# Mutations in a minibinder against a Clostridium aspartyl-tRNA amidotransferase

The target is aspartyl-tRNA amidotransferase from Clostridium.

Target sequence: MLKEKLLEDLKDAMKTKNVNKKNAVQMVRTAILQIEKDKGIEVSDKQILGIVAKEVKTRKDAIAEYEQANREDLIEKANEEIKALEEYLPKQLTDEELVAEVKKVIEKLNATSMKDMGPVMKEAKATIGAQADGKRINEVVKSLLA

Starting binder: SDEYEGLSEEEKREKMEKLLKKTEKRMEKSDDVEEVADEFLEELLEIGPDDDALLITMSDQAFTIVYSIKKRRAAQ

Here is the predicted structure of the unmutated complex.
Amino acid sequence: MLKEKLLEDLKDAMKTKNVNKKNAVQMVRTAILQIEKDKGIEVSDKQILGIVAKEVKTRKDAIAEYEQANREDLIEKANEEIKALEEYLPKQLTDEELVAEVKKVIEKLNATSMKDMGPVMKEAKATIGAQADGKRINEVVKSLLA
Amino acid sequence: SDEYEGLSEEEKREKMEKLLKKTEKRMEKSDDVEEVADEFLEELLEIGPDDDALLITMSDQAFTIVYSIKKRRAAQ
């Protein structure tokens, strides 16, 4: 399970003083703990992948602000944390692979127009999972249904 | 650097808890909350608890504070 792997990786990152991996993994663990406390549930591996993807997105979004502030130290830190987090995500689909997967979903659902966007997005996210972020999926679905 | 050798596990826990409270105050004043948390974790490793569970618990608590501070600052 990813929860146990994250715990083991945190221990290793602390021992080896891999500060950027330690911080990235710890923030994912903290998010898991908050959800489990607030909702009284155990998070699934699928939910953990979603948390990891969100932490990647947050850091990518912040880099634009760091560039404007000329904070190369923060950019480097963010990039290293992203690299560590991406190791937990499955291999990302190429643009061609993503188009092919979305076409399969569209064909399966007999989708023909933007009215079908909701069902197509729901099925595409379920099938593709963490192999592409939601923005990429959305853009491909829009391009194929428009 | 101090003499942490010879402390019982309970004495180590007490020092780590005191250090965490001090660290929380430093975090509230710092622009780089994660750096302060990193310094705390380095001190935890110097204290050297034999129990990995204690070390992880203190790290989880420190980063819960980091998360809370970052969330509040993002809302301001």
């Amino acid at each position: 399970m990813l929860k146990e792997k994250l715990l083991e990786d945190l221990k290793d990152a602390m021992k080896t003083k891999n500060v950027n991996k330690k911080n990235a993994v710890q923030m994912v663990r903290t998010a898991i703990l908050q959800i489990e406390k607030d909702k009284g549930i155990e998070v699934s591996d699928k939910q953990i992948l979603g948390i990891v993807a969100k932490e990647v997105k947050t850091r990518k979004d912040a880099i634009a602000e760091y560039e404007q502030a000329n904070r190369e130290d923060l950019i480097e830190k963010a990039n290293e944390e992203i690299k560590a987090l991406e190791e937990y995500l499955p291999k990302q689909l190429t643009d061609e692979e993503l188009v092919a997967e979305v076409k399969k979903v569209i064909e399966k659902l007999n989708a023909t127009s933007m009215k079908d966007m909701g069902p197509v997005m729901k099925e595409a996210k379920a099938t593709i999972g963490a192999q592409a972020d939601g923005k990429r999926i959305n853009e491909v679905v829009k391009s194929l249904l428009a | 650097s101090d003499e942490y050798e010879g402390l019982s596990e309970e004495e180590k826990r007490e020092k780590m808890e005191k250090l965490l409270k001090k660290t929380e105050k430093r975090m509230e004043k710092s622009d780089d909350v994660e750096e302060v948390a990193d310094e705390f974790l380095e001190e935890l490793l110097e204290i050297g608890p034999d129990d990995d569970a204690l070390l992880i618990t203190m790290s989880d608590q420190a980063f819960t504070i980091v998360y809370s501070i970052k969330k509040r600052r993002a809302a301001q």

All structures and binding effects here are computed predictions, and none comes from an experiment.

1. We begin with aspartate in place of Phe63, on the binder's third helix. This design is predicted to bind far worse than its parent, meaning the best design so far, here the starting one. The phenylalanine ring rests against the target's Asn23, Gln26 and Met27, and with aspartate the binder has no reliable placement. Those three neighbours are uncharged, so a likely problem is that the carboxylate would shed water with no opposite charge to compensate.

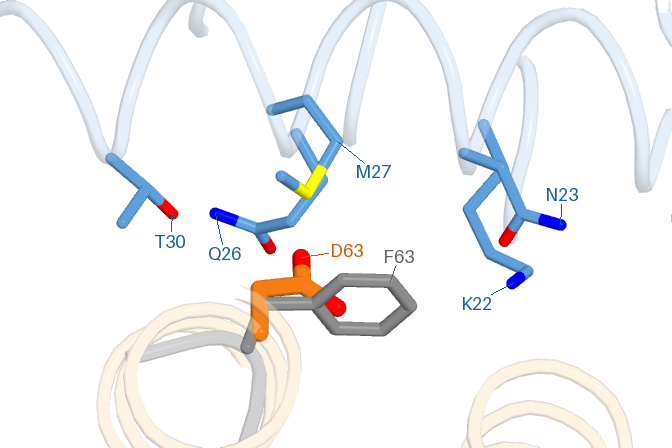
Aspartate in place of Phe63, overlaid on the parent's pose near target Asn23, Gln26 and Met27, with the old side chain gray, the new one orange and target residues blue. These views use one predicted model apiece and draw its polar contacts as dashes; only those that persist from model to model count as bonds in the text.

2. Next comes glutamate in place of Asp60, on the same helix, and the design ranks lower. In the parent, Asp60 makes a salt bridge to target Arg29, hydrogen-bonds to Gln26 and lies against Leu33. Glutamate keeps the charge but adds a methylene, which may spoil that fit, although its pose is too uncertain to tell.

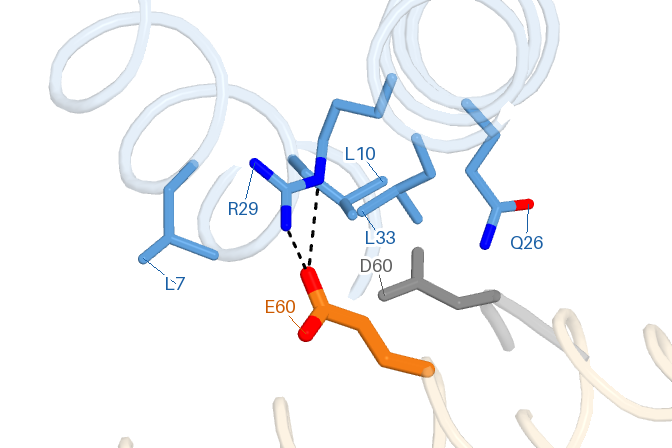
Glutamate in place of Asp60, with target Gln26, Arg29 and Leu33.

3. With histidine in place of Asp60, the modelled interface deteriorates sharply. No dependable pose emerges. Histidine is bulkier and mostly neutral, so it is presumably a poor substitute for a carboxylate facing the target's Arg29.

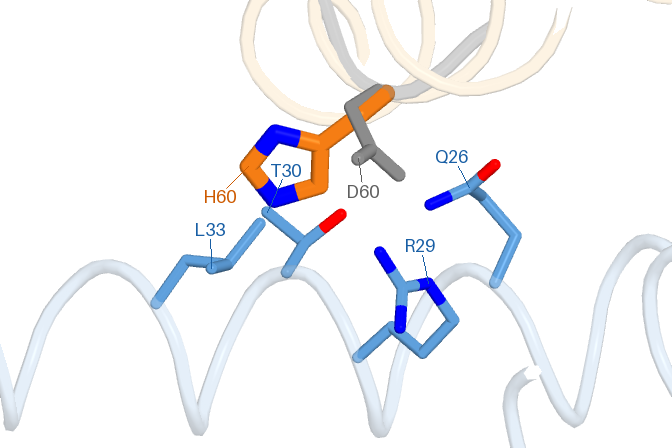
Histidine in place of Asp60, laid onto the parent's pose beside target Gln26, Arg29 and Leu33.

4. Now take phenylalanine in place of Ile56, one turn earlier on that helix. It scores far below the parent. Isoleucine nestles against the target's Leu7, Leu10 and Lys11, whereas the mutant cannot be positioned with confidence. Both side chains are hydrophobic, which suggests that this patch cares about size and shape too.

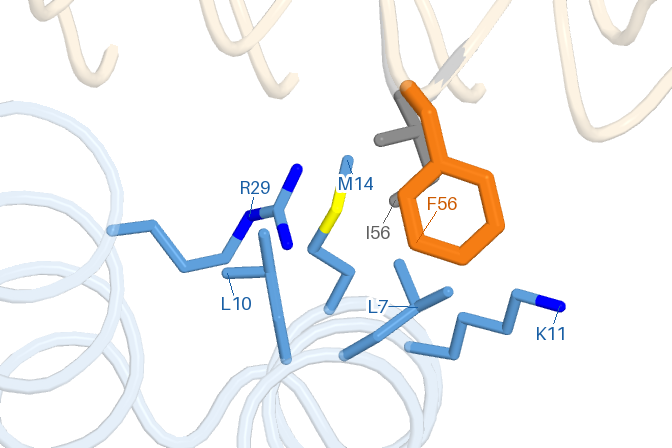
Phenylalanine in place of Ile56, superimposed on the parent's pose near target Leu7, Leu10 and Lys11.

5. This design has lysine in place of Glu34, on the second helix, and leucine in place of Phe63. Together they are predicted to diminish binding. Glu34 pairs with target Lys77 while sitting near the like charge of Glu81, so lysine could trade one repulsion for another. Leucine, meanwhile, removes the ring that meets target Asn23, Gln26 and Met27. The new pose is uncertain, and we cannot divide the loss between the mutations.

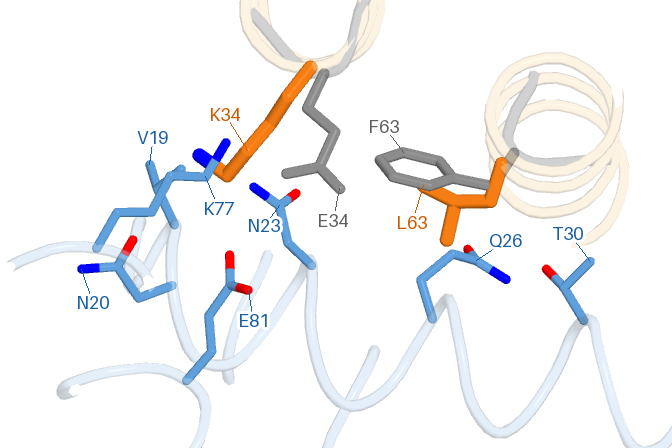
Lysine in place of Glu34 and leucine in place of Phe63, overlaid on the parent's pose with target Asn23, Gln26, Lys77 and Glu81.

6. Leucine in place of Asp60 ranks far lower than the parent. We get no trustworthy pose, but a hydrocarbon side chain can supply neither the salt bridge to target Arg29 nor the hydrogen bond to Gln26, which probably accounts for the drop.

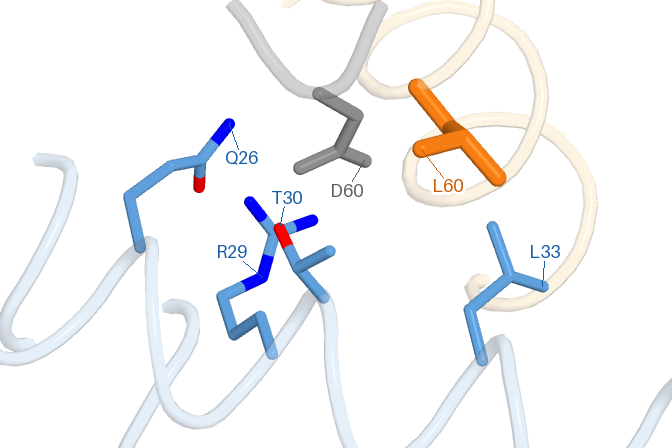
Leucine in place of Asp60, among target Gln26, Arg29, Thr30 and Leu33.

7. Near the start of the third helix we have tyrosine in place of Asp52, and it is predicted to bind much worse. In this parent the aspartate only grazes target Lys11, and the mutant has no settled pose, so the contacts explain little. Perhaps a small acid suits the target's nearby Lys11 and Lys15 better than a large neutral ring does.

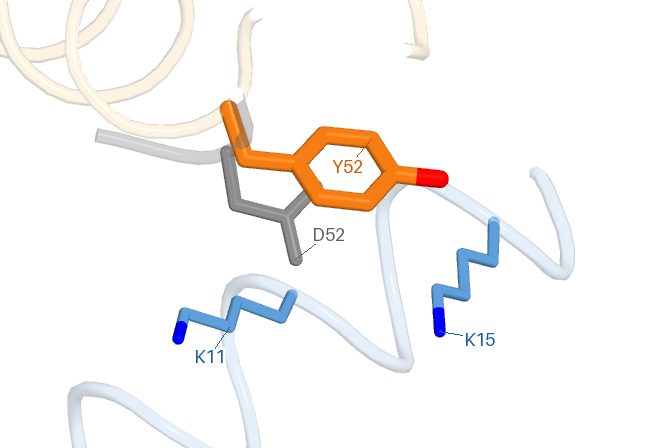
Tyrosine in place of Asp52, laid onto the parent's pose beside target Lys11 and Lys15.

8. Lysine in place of Ala75, at the far end of the third helix, scores about level with the parent. Neither residue keeps up any contact with the target, which fits that indifference. The starting design remains the parent.

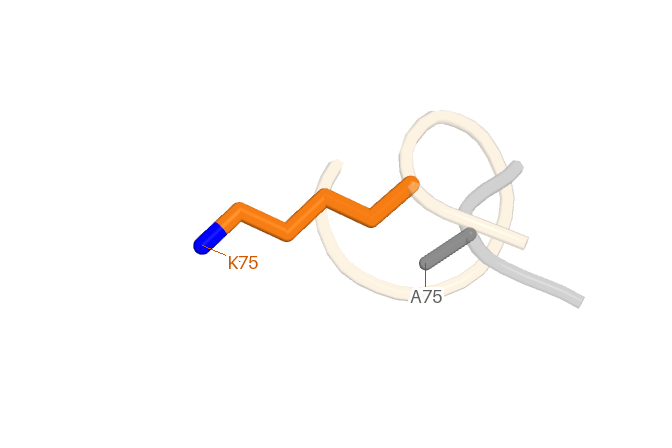
Lysine in place of Ala75, with no target residue near enough to draw.

9. On the second helix, serine in place of Leu41 is predicted to boost binding. Both side chains lie against target Lys22, so the contacts offer no clear reason. A small polar residue may simply sit more comfortably beside a charged lysine. This design becomes the parent, and Ser41 carries forward.

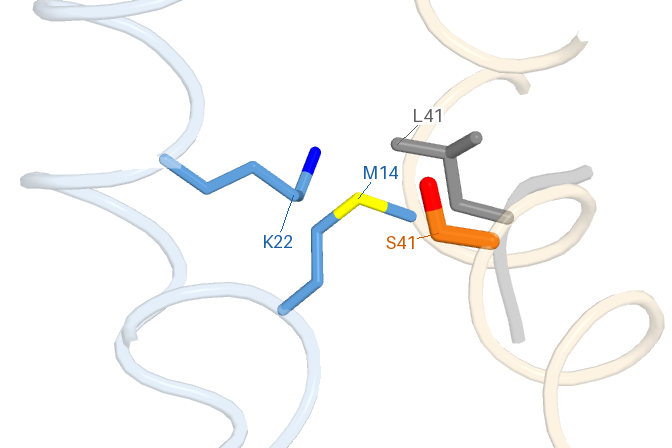
Serine in place of Leu41, next to target Met14 and Lys22.

10. Put glutamate in place of Ile56, and the design scores far below the new parent. Its placement on the target is unreliable. Isoleucine covers target Leu7, Leu10 and Lys11, and although that lysine might attract an acid, the cost of pressing a charge against two leucines probably dominates.

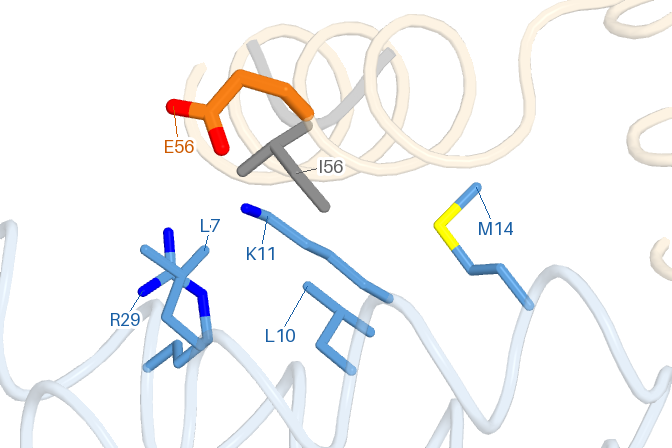
Glutamate in place of Ile56, overlaid on the parent's pose near target Leu7, Leu10 and Lys11.

11. With alanine in place of Tyr67, further along the third helix, the modelled interface improves. The parent's tyrosine leans on target Thr30, which alanine hardly reaches. Less contact does not by itself explain a gain, though removing the ring might let the rest of the helix settle better. Ala67 joins Ser41 in the parent.

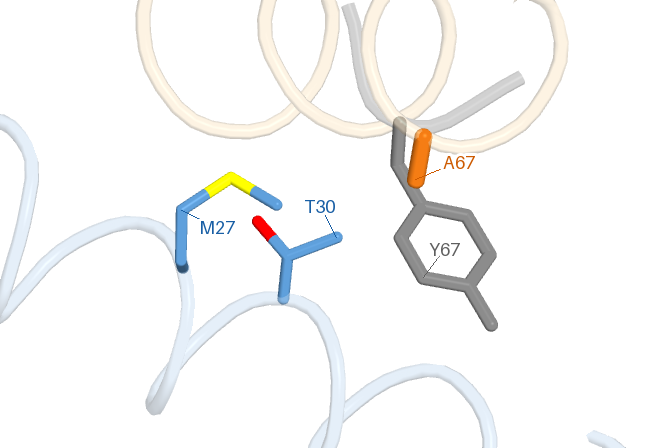
Alanine in place of Tyr67, with target Met27 and Thr30.

12. We return to leucine in place of Asp60, now on this updated parent, and it is predicted to bind far worse. This time there is a pose to read. Leucine still touches target Arg29 and Leu33, but the salt bridge to Arg29 and the hydrogen bond to Gln26 are gone. Filling the space is apparently no replacement for those polar interactions.

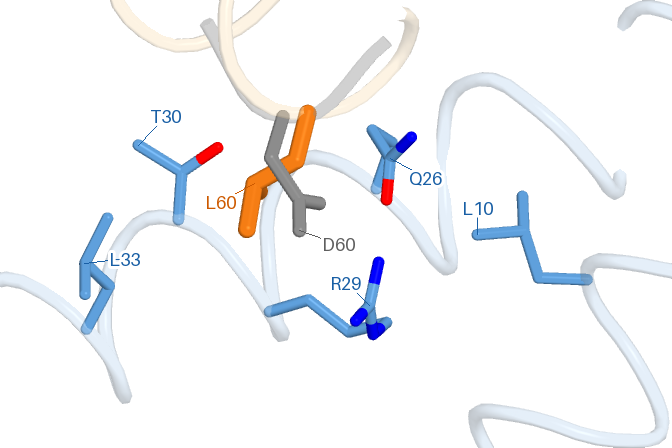
Leucine in place of Asp60, beside target Gln26, Arg29 and Leu33.

13. Tyrosine in place of Asp52 now comes with tyrosine in place of Phe63, and the pair ranks much lower. In this parent, Asp52 rests on target Lys11 and forms a salt bridge with Lys15, which tyrosine cannot make. At position 63, a hydroxyl is added to the ring that meets target Asn23, Gln26 and Met27. The resulting pose is doubtful. Since Tyr52 alone is very costly in design 7, it could explain this loss, leaving the effect of Tyr63 unknown.

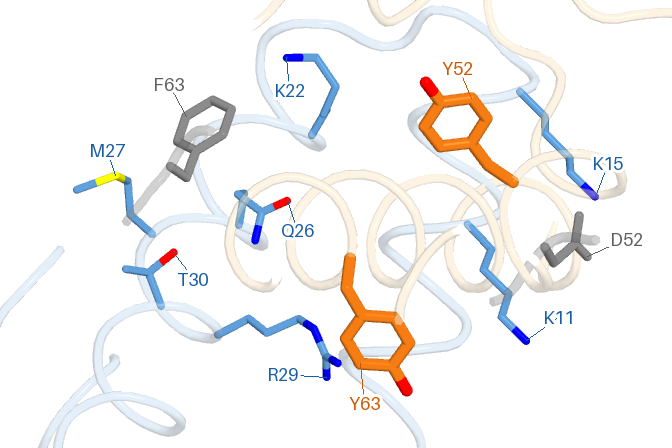
Tyrosines in place of Asp52 and Phe63, superimposed on the parent's pose with target Lys11, Lys15, Gln26 and Met27.

14. The next design combines asparagine in place of Asp38, on the second helix, with tryptophan in place of Phe63. It scores above the parent. Asp38 has a salt bridge to target Lys22 and a hydrogen bond to Asn23, while asparagine makes just a hydrogen bond to Lys22. Tryptophan meets the same target residues as phenylalanine, Asn23, Gln26 and Met27, perhaps covering them more fully. This design alone cannot tell us which mutation helps, and both pass into the new parent.

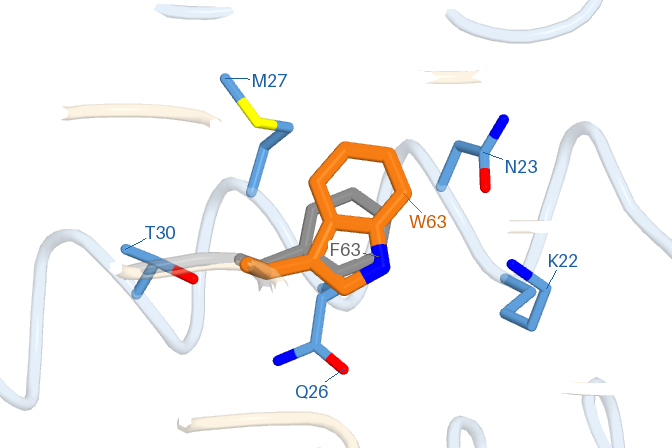
Tryptophan in place of Phe63, with target Asn23, Gln26 and Met27.

15. Serine in place of Trp63 leaves predicted binding about unchanged. Serine gives up the packing against target Asn23 and Met27, stays in touch with Gln26 and gains a hydrogen bond to Thr30. Elsewhere, the binder's Ser41 switches from resting against target Lys22 to hydrogen-bonding with it. These bonds may offset the lost packing, so a ring does not seem essential here. The parent keeps tryptophan.

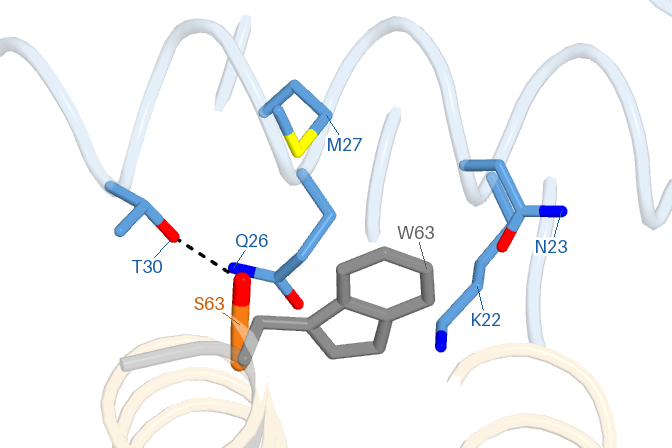
Serine in place of Trp63, near target Asn23, Gln26, Met27 and Thr30.

16. With serine in place of Asp60, the modelled interface deteriorates greatly. The salt bridge to target Arg29 becomes a hydrogen bond, and this position loses its contacts with Gln26 and Leu33. The binder's Ser59 picks up a backbone hydrogen bond with target Gln26, but neutral bonds appear unable to make up for the missing carboxylate.

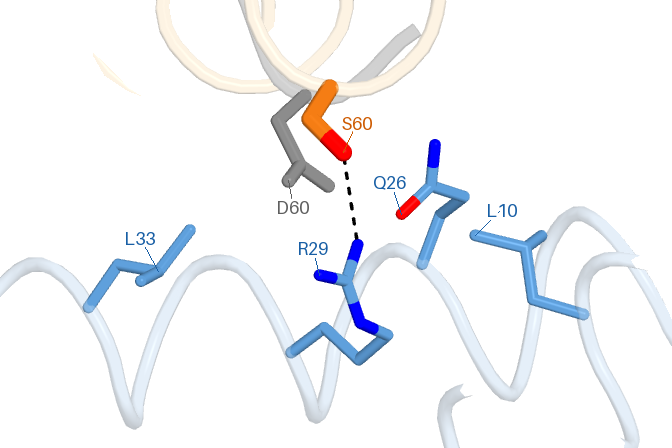
Serine in place of Asp60, with target Gln26, Arg29 and Leu33.

17. Here we have isoleucine in place of Leu45, on the second helix, and phenylalanine in place of Leu55, on the third. The design is predicted to bind worse. Leu45 brushes target Met14 and Lys15, and isoleucine brushes only Met14. At position 55, either side chain sits against that same methionine. Such small contact changes do not explain the loss, and neither mutation can be singled out.

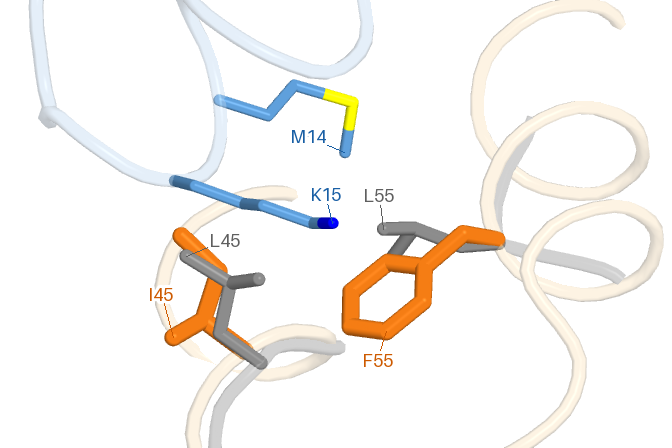
Isoleucine in place of Leu45 and phenylalanine in place of Leu55, beside target Met14 and Lys15.

18. Aspartate in place of Asn38 ranks about even with the parent. It restores the salt bridge to target Lys22 and the hydrogen bond to Asn23 with no net benefit, perhaps because a charged group pays more to leave water. Since this reverses just one mutation from design 14, it points to Trp63 as the main source of that gain. Asn38 stays in the parent.

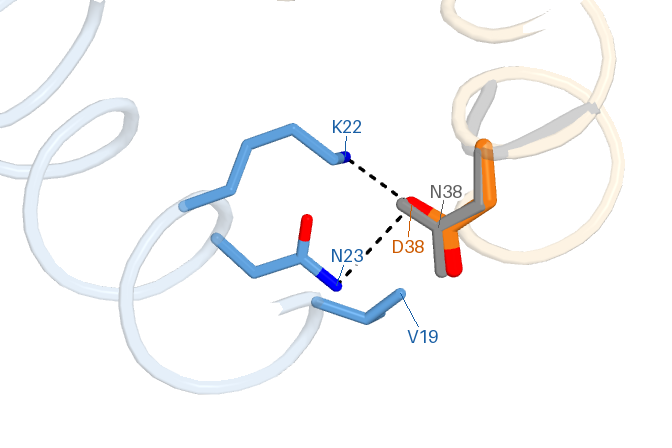
Aspartate in place of Asn38, near target Val19, Lys22 and Asn23.

19. Glutamate in place of Asp60, on the current parent, is predicted to diminish binding. It holds the salt bridge to target Arg29 but loses the hydrogen bond to Gln26 and the contact with Leu33. The penalty is milder than for histidine, leucine or serine, suggesting that charge does much of the work and aspartate's shorter reach completes the fit.

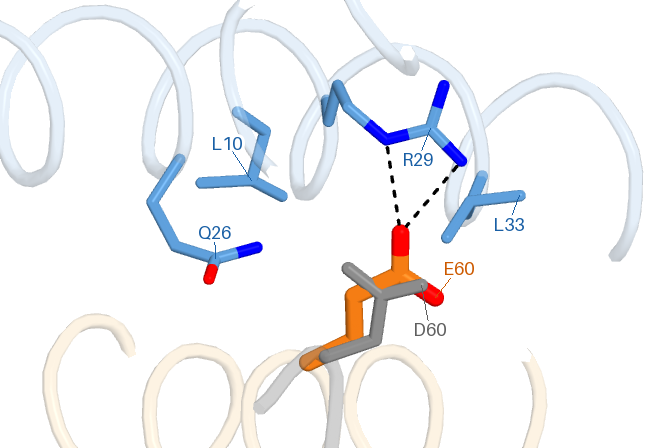
Glutamate in place of Asp60, among target Leu10, Gln26, Arg29 and Leu33.

The best overall is design 14, which carries Asn38, Ser41, Trp63 and Ala67. It ranks far higher than the start, and its interface is modelled with confidence.

Final binder: SDEYEGLSEEEKREKMEKLLKKTEKRMEKSDDVEEVANEFSEELLEIGPDDDALLITMSDQAWTIVASIKKRRAAQ

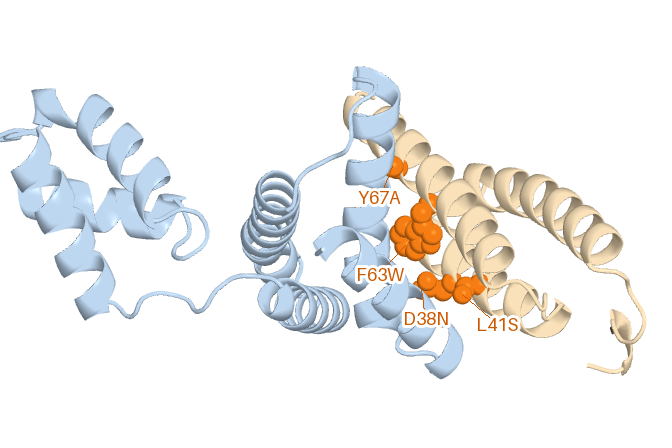
The whole final complex, with the target pale blue, the binder pale orange and the side chains that differ from the start as orange spheres.

So what does this target want? The predictions favor a binder whose third helix carries most of the interface. They favor aspartate at position 60, reaching target Arg29, Gln26 and Leu33 at once, and isoleucine at 56, a compact hydrophobic residue against target Leu7, Leu10 and Lys11. They also prefer aspartate to tyrosine at 52, beside target Lys11 and Lys15. Alongside these, the binder's Leu55 and Ser59 cover target Met14, and Ser59 hydrogen-bonds to Gln26.

Binder position 63 has more latitude in the models, taking either tryptophan for packing or serine for a hydrogen bond. Small residues are favored at 41 and 67, serine and alanine respectively. Position 38 accepts asparagine or aspartate opposite target Lys22. The binder's Glu34 keeps its salt bridge to target Lys77, though its own contribution is never isolated.

What the predictions disfavor is removing or lengthening the acid at 60, putting phenylalanine or an acid at 56, and placing aspartate at 63. For this target, matching charge and shape at a few positions appears to count for more than adding bulk.